Swapping side chains in a nanobody against a bacterial monooxygenase

Our target was an antibiotic biosynthesis monooxygenase from Chloroflexota. The site combined a helical surface, rich in aromatic and other nonpolar side chains, with a proline-bearing loop and neighbouring strands.

The target sequence was: MKVAISHTKVKPDKRAEIDAAGKRVLEALERERPQGILYAVCPLPDGENFVTLLVTDDGVDNPLLALPEYRAFAENFKTWIAEPPTAEQLTAASSYRSF

The binder, a nanobody, started as: QVQLQESGGGLVQPGGSLRLSCAASGYTSGISVMNWVRQAPGEGREWVSGIITTLGLKYYADSVKGRFTIARDNVKNTLYLLMDSLKSDDTAVYYCARERGDRSLSMENFYWGQGTQVTVSS

Every structure and binding outcome here was computed, and none was measured. Residues were numbered sequentially along each chain, without an antibody scheme.

At the start, the binder's CDR2 loop laid Ile52, Leu57 and Tyr59 around target Phe77, while CDR1 and CDR3 met the target strand from Thr86 to Gln89. Each trial changed the parent sequence, meaning the best binder so far, and only an improvement replaced it.

The first trial, I31F in CDR1, had a neutral influence on predicted binding. The isoleucine had rested against target Ala4 and Ala87 through Gln89, with a backbone hydrogen bond to Gln89. Phenylalanine held no steady contact, although binder Leu55 gained one with target Thr52. The contacts left unclear why the loss cost so little.

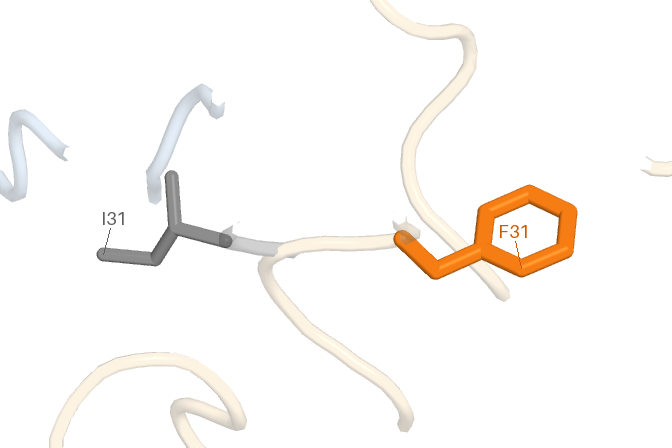
I31F, with the old binder overlaid on the new pose, the old side chain gray and the new orange; target residues, blue elsewhere, were too distant to draw. Here and below, any dashes link polar atoms that lie close in one sampled model; the description keeps to bonds found in a majority of the models.

The short version for I52P: likely worse binding. This CDR2 isoleucine had packed against target Phe77 and Pro85, and the variant could not be placed reliably. Proline restricts the backbone and removes an amide hydrogen, so it may have distorted the loop.

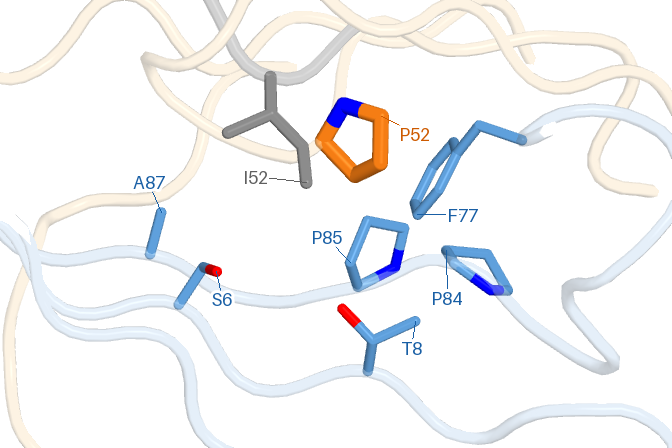
I52P overlaid on the parent's pose, near target Phe77, Pro85 and Ala87.

Computed for K58T, also in CDR2: essentially unaltered binding. The lysine had shared a backbone-to-backbone hydrogen bond with target Lys78, whereas threonine only grazed that residue and Phe77. Elsewhere, binder Ser32 gained a hydrogen bond to the backbone of target Gln89. The lysine side chain seemed dispensable.

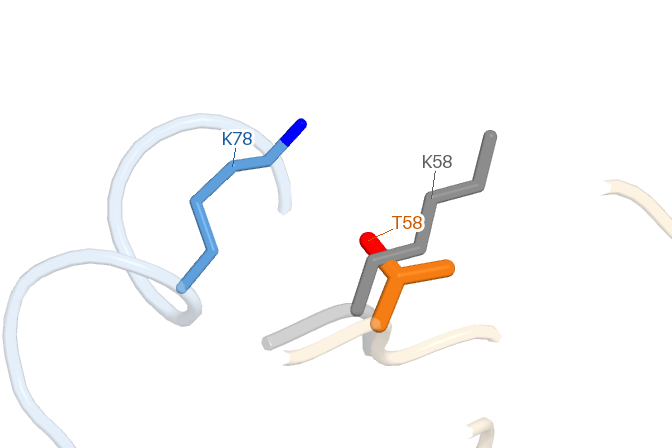
K58T beside target Lys78.

According to the prediction, L105W in CDR3 made the binder no better or worse at holding the target. Leucine had leaned on target Thr86, which the larger tryptophan only brushed. Binder Ser32 and Leu55 picked up contacts while binder Lys65 lost a hydrogen bond, perhaps an even trade.

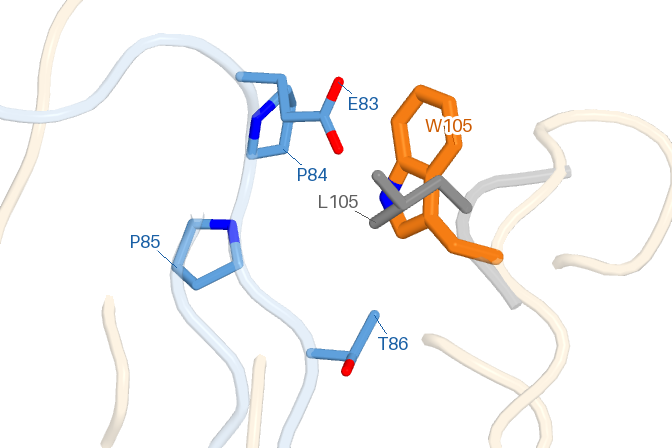
L105W beside target Glu83 through Thr86.

Together, G30Y, I52M, T54N and R103V, spread over all three binding loops, were predicted to strongly disfavor binding. Binder Gly30 and Arg103 had scarcely reached the target, but Ile52 had supplied nonpolar packing, and Thr54 a backbone hydrogen bond to target Asn62. That made CDR2 a plausible source of trouble, though with four swaps and no dependable structure, none could be singled out.

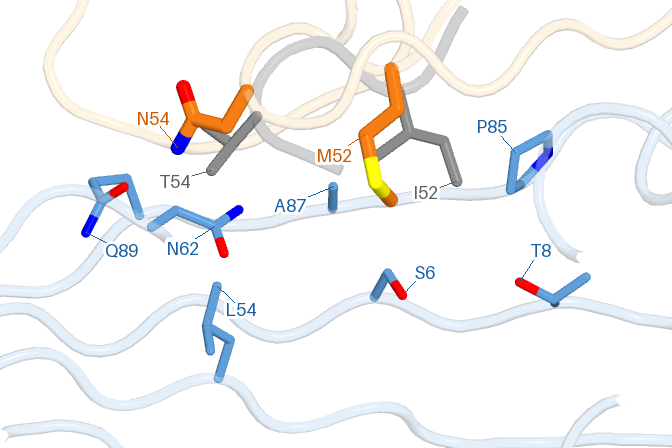
I52M and T54N overlaid on the parent's pose, near target Asn62, Pro85 and Ala87.

The short version for G30A and S32D in CDR1 with L55N and G56S in CDR2: likely much worse binding. Binder Leu55 had made a backbone hydrogen bond to target Tyr70, and the other three had made only glancing contact. No trustworthy pose emerged. Losing flexible glycines or a nonpolar leucine might have mattered, but the trial could not separate these effects.

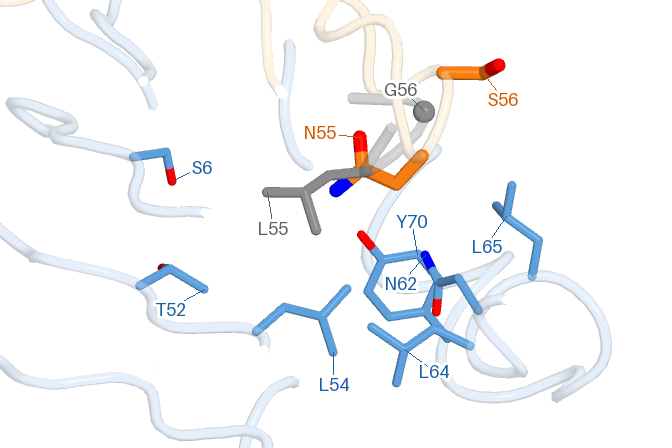
L55N and G56S overlaid on the parent's pose, near target Leu54, Leu65 and Tyr70.

Computed for K58D: tighter binding. In place of the backbone hydrogen bond, aspartate formed a salt bridge with target Lys78. Binder Ser32 and Ile52 also gained packing on the target strand, although binder Asp62 lost its salt bridge to target Lys11, and binder Lys65 its hydrogen bond to target Lys78. Since uncharged threonine had made no difference, adding a negative charge probably mattered more than removing a positive one. Asp58 entered the parent sequence.

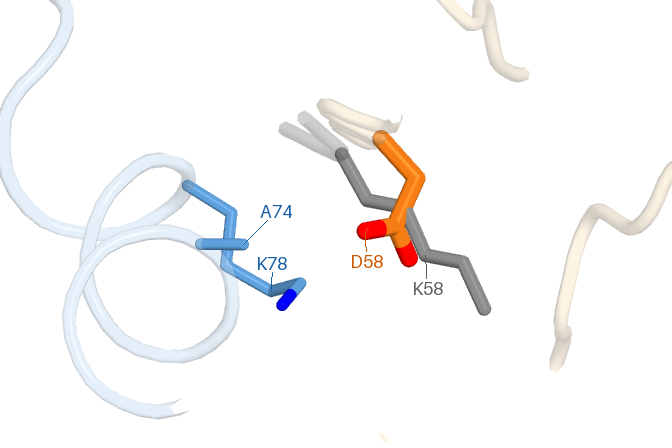
K58D beside target Ala74 and Lys78.

According to the prediction, S32W in CDR1 left the binder's hold about the same. The serine had by now been packing along target Ala87 through Gln89 and hydrogen bonding to their backbone. Tryptophan kept only the packing on Gln89, which suggested that those hydrogen bonds brought little net benefit.

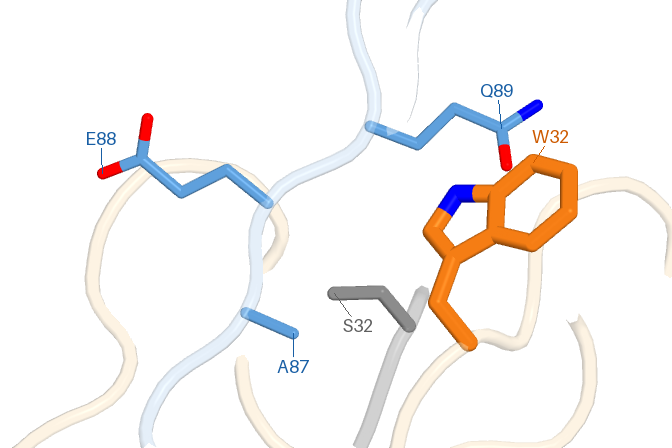
S32W beside target Ala87, Glu88 and Gln89.

Y59F, within CDR2, had a neutral influence on modelled binding. Both rings lay against target Ile81, Pro84 and Pro85. Aromatic rings pack well against prolines, and the hydroxyl apparently added little.

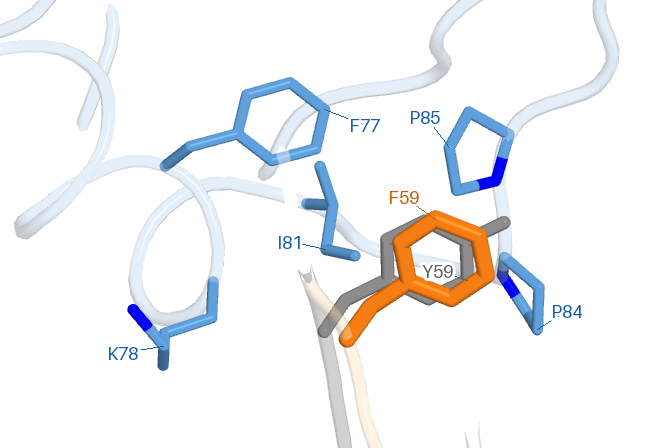
Y59F beside target Phe77, Ile81, Pro84 and Pro85.

The short version for G30Y alone: likely no change in binding. The CDR1 glycine had just skimmed target Gln89, while tyrosine packed against target Lys2 and hydrogen bonded to it. The new contacts brought no evident gain, possibly because water competes for such partners at the edge of a site.

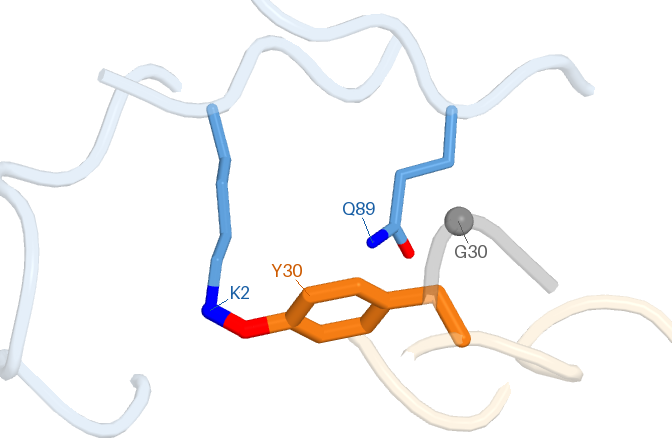
G30Y near target Lys2 and Gln89, with the old binder overlaid on the new pose.

Computed for D58H: weaker binding. Histidine, usually uncharged, gave up the salt bridge and made only faint contact with target Phe77 and Lys78. Binder Ser32 and Ile52 also lost contacts with the strand. This strengthened the case for a negative charge here, and Asp58 stayed.

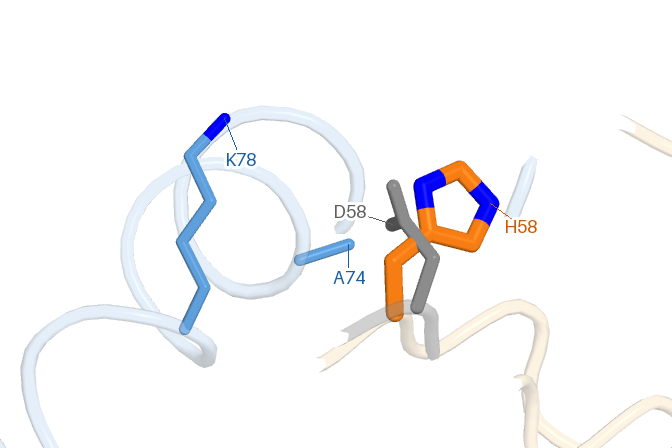
D58H beside target Ala74 and Lys78.

According to the prediction, S32A made the binder better at holding the target. Alanine lost serine's hydrogen bonds but, unlike tryptophan, kept the packing all along target Ala87 through Gln89. A methyl group may have fitted there without the cost of stripping water from a hydroxyl. Ala32 joined Asp58 in the parent sequence.

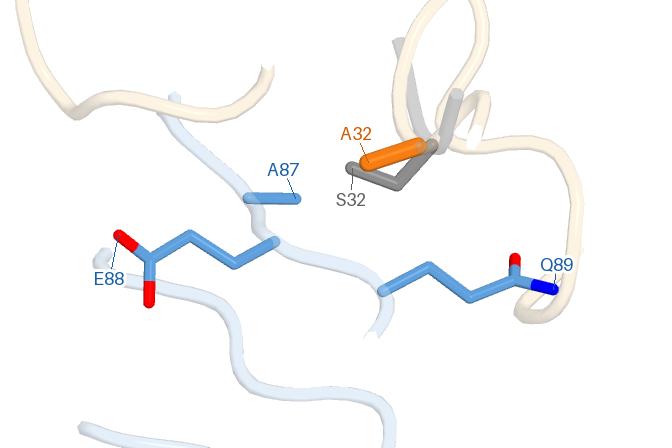
S32A beside target Ala87, Glu88 and Gln89.

The combination of V33T, T54D, L55G and E99Q, across the three loops, strongly disfavored binding in the model. Binder positions 54 and 55 kept their backbone hydrogen bonds, but glycine lost the leucine's packing against target Leu54. Binder Ala32 also left the strand as Ile31 regained its contacts. Binder Thr33 now packed against target Thr86, and Gln99 bonded to the backbone of target Ala87, evidently without making up the deficit. Removing the leucine was one possible cause, but it was never tested alone.

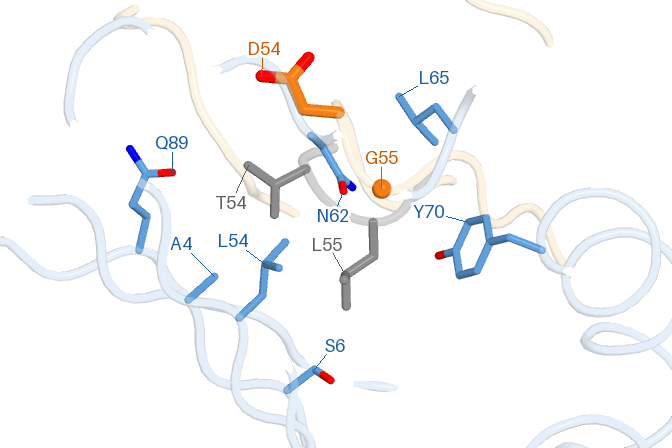
L55G and T54D near target Leu54, Asn62, Leu65 and Tyr70.

The short version for T54D by itself: likely worse binding. The backbone hydrogen bond to target Asn62 survived. Again binder Ala32 lost its packing, while binder Ile31 met target Ala4 and Gln89. Partly burying a charge may have been costly in this sequence, though the contacts did not establish that.

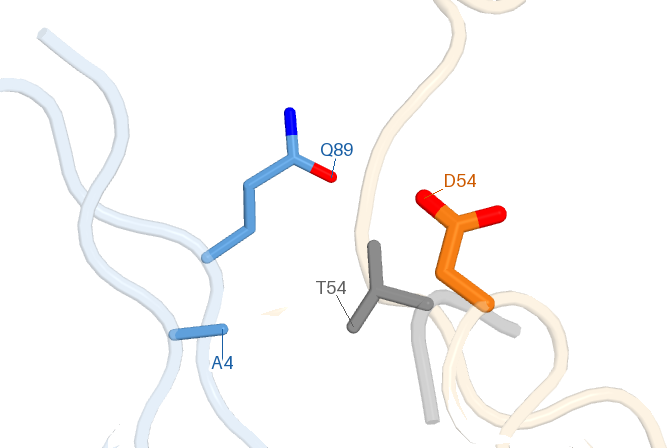
T54D near target Ala4 and Gln89.

Computed for T54D with the CDR3 swaps E99Q, D102A and L105F: tighter binding. Binder Asp102 had lacked any stable contact, whereas alanine made backbone hydrogen bonds to target Thr86 and Glu88. Binder Phe105 lay against target Pro84, where leucine had met Thr86. Binder Gln99 touched the target only lightly, and Asp54 kept the bond to target Asn62.

In CDR1, Ser29 gained a backbone hydrogen bond to target Gln89, and packing again shifted from Ala32 to Ile31. That shift had also accompanied losses, so it could not explain the gain. Because T54D alone had hurt, the CDR3 swaps probably supplied the benefit as a group, perhaps by letting a less acidic loop approach target Glu88. All four swaps were carried forward.

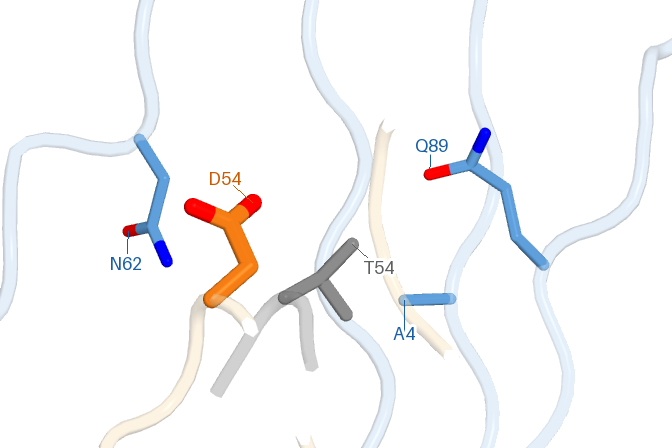
T54D in the four-swap variant, near target Ala4, Asn62 and Gln89.

According to the prediction, Y59F in this new parent sequence made the binder no better or worse at holding the target. Either ring covered target Phe77, Ile81, Pro84 and Pro85. Binder Val33 and Gln99 gained strand contacts without evident benefit, and the tyrosine stayed.

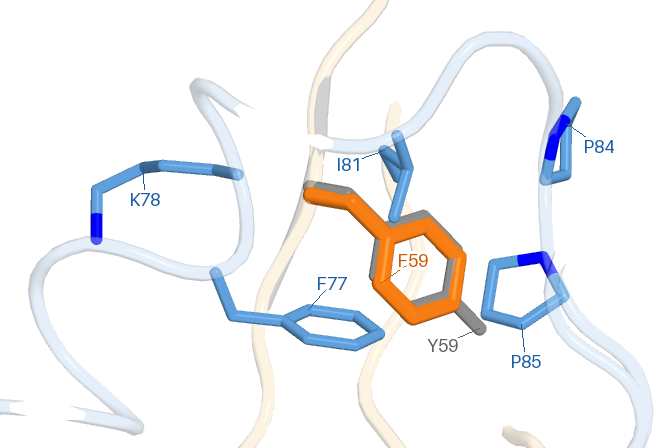
Y59F among target Phe77, Ile81, Pro84 and Pro85.

The best design overall thus carried S32A, T54D, K58D, E99Q, D102A and L105F. It had a confidently modelled interface and was predicted to bind far better than the start.

Its sequence was: QVQLQESGGGLVQPGGSLRLSCAASGYTSGIAVMNWVRQAPGEGREWVSGIITDLGLDYYADSVKGRFTIARDNVKNTLYLLMDSLKSDDTAVYYCARQRGARSFSMENFYWGQGTQVTVSS

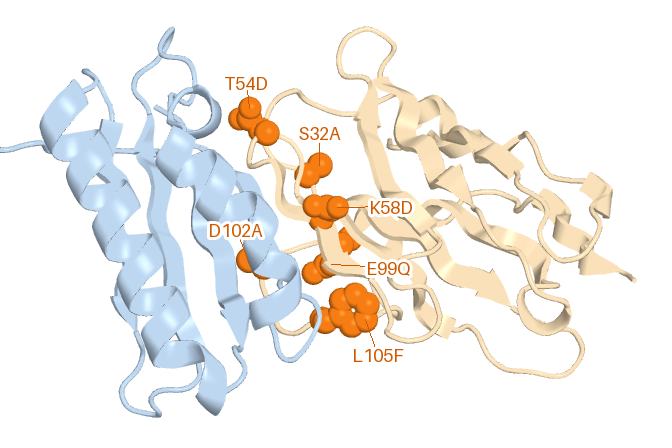
The whole final complex, with the target pale blue, the binder pale orange and the side chains that differ from the start as orange spheres.

So what did this target want? The predictions favored a nonpolar CDR2 core, with binder Ile52, Leu57 and either tyrosine or phenylalanine at 59 covering the patch around target Phe77 and Pro85. Beside it, they favored aspartate at binder position 58, facing target Lys78. Along the target strand, they favored a small alanine at binder position 32, though its packing did not persist, and a less acidic CDR3, tested as a group, with Ala102 offering its backbone and Phe105 meeting target Pro84.

On the binder, the predictions argued against proline at 52, histidine at 58, aspartate at 54 without the CDR3 swaps, and the combinations that replaced Ile52 or Leu55. Simply adding a large ring at 30, 31, 32 or 105 brought no predicted gain.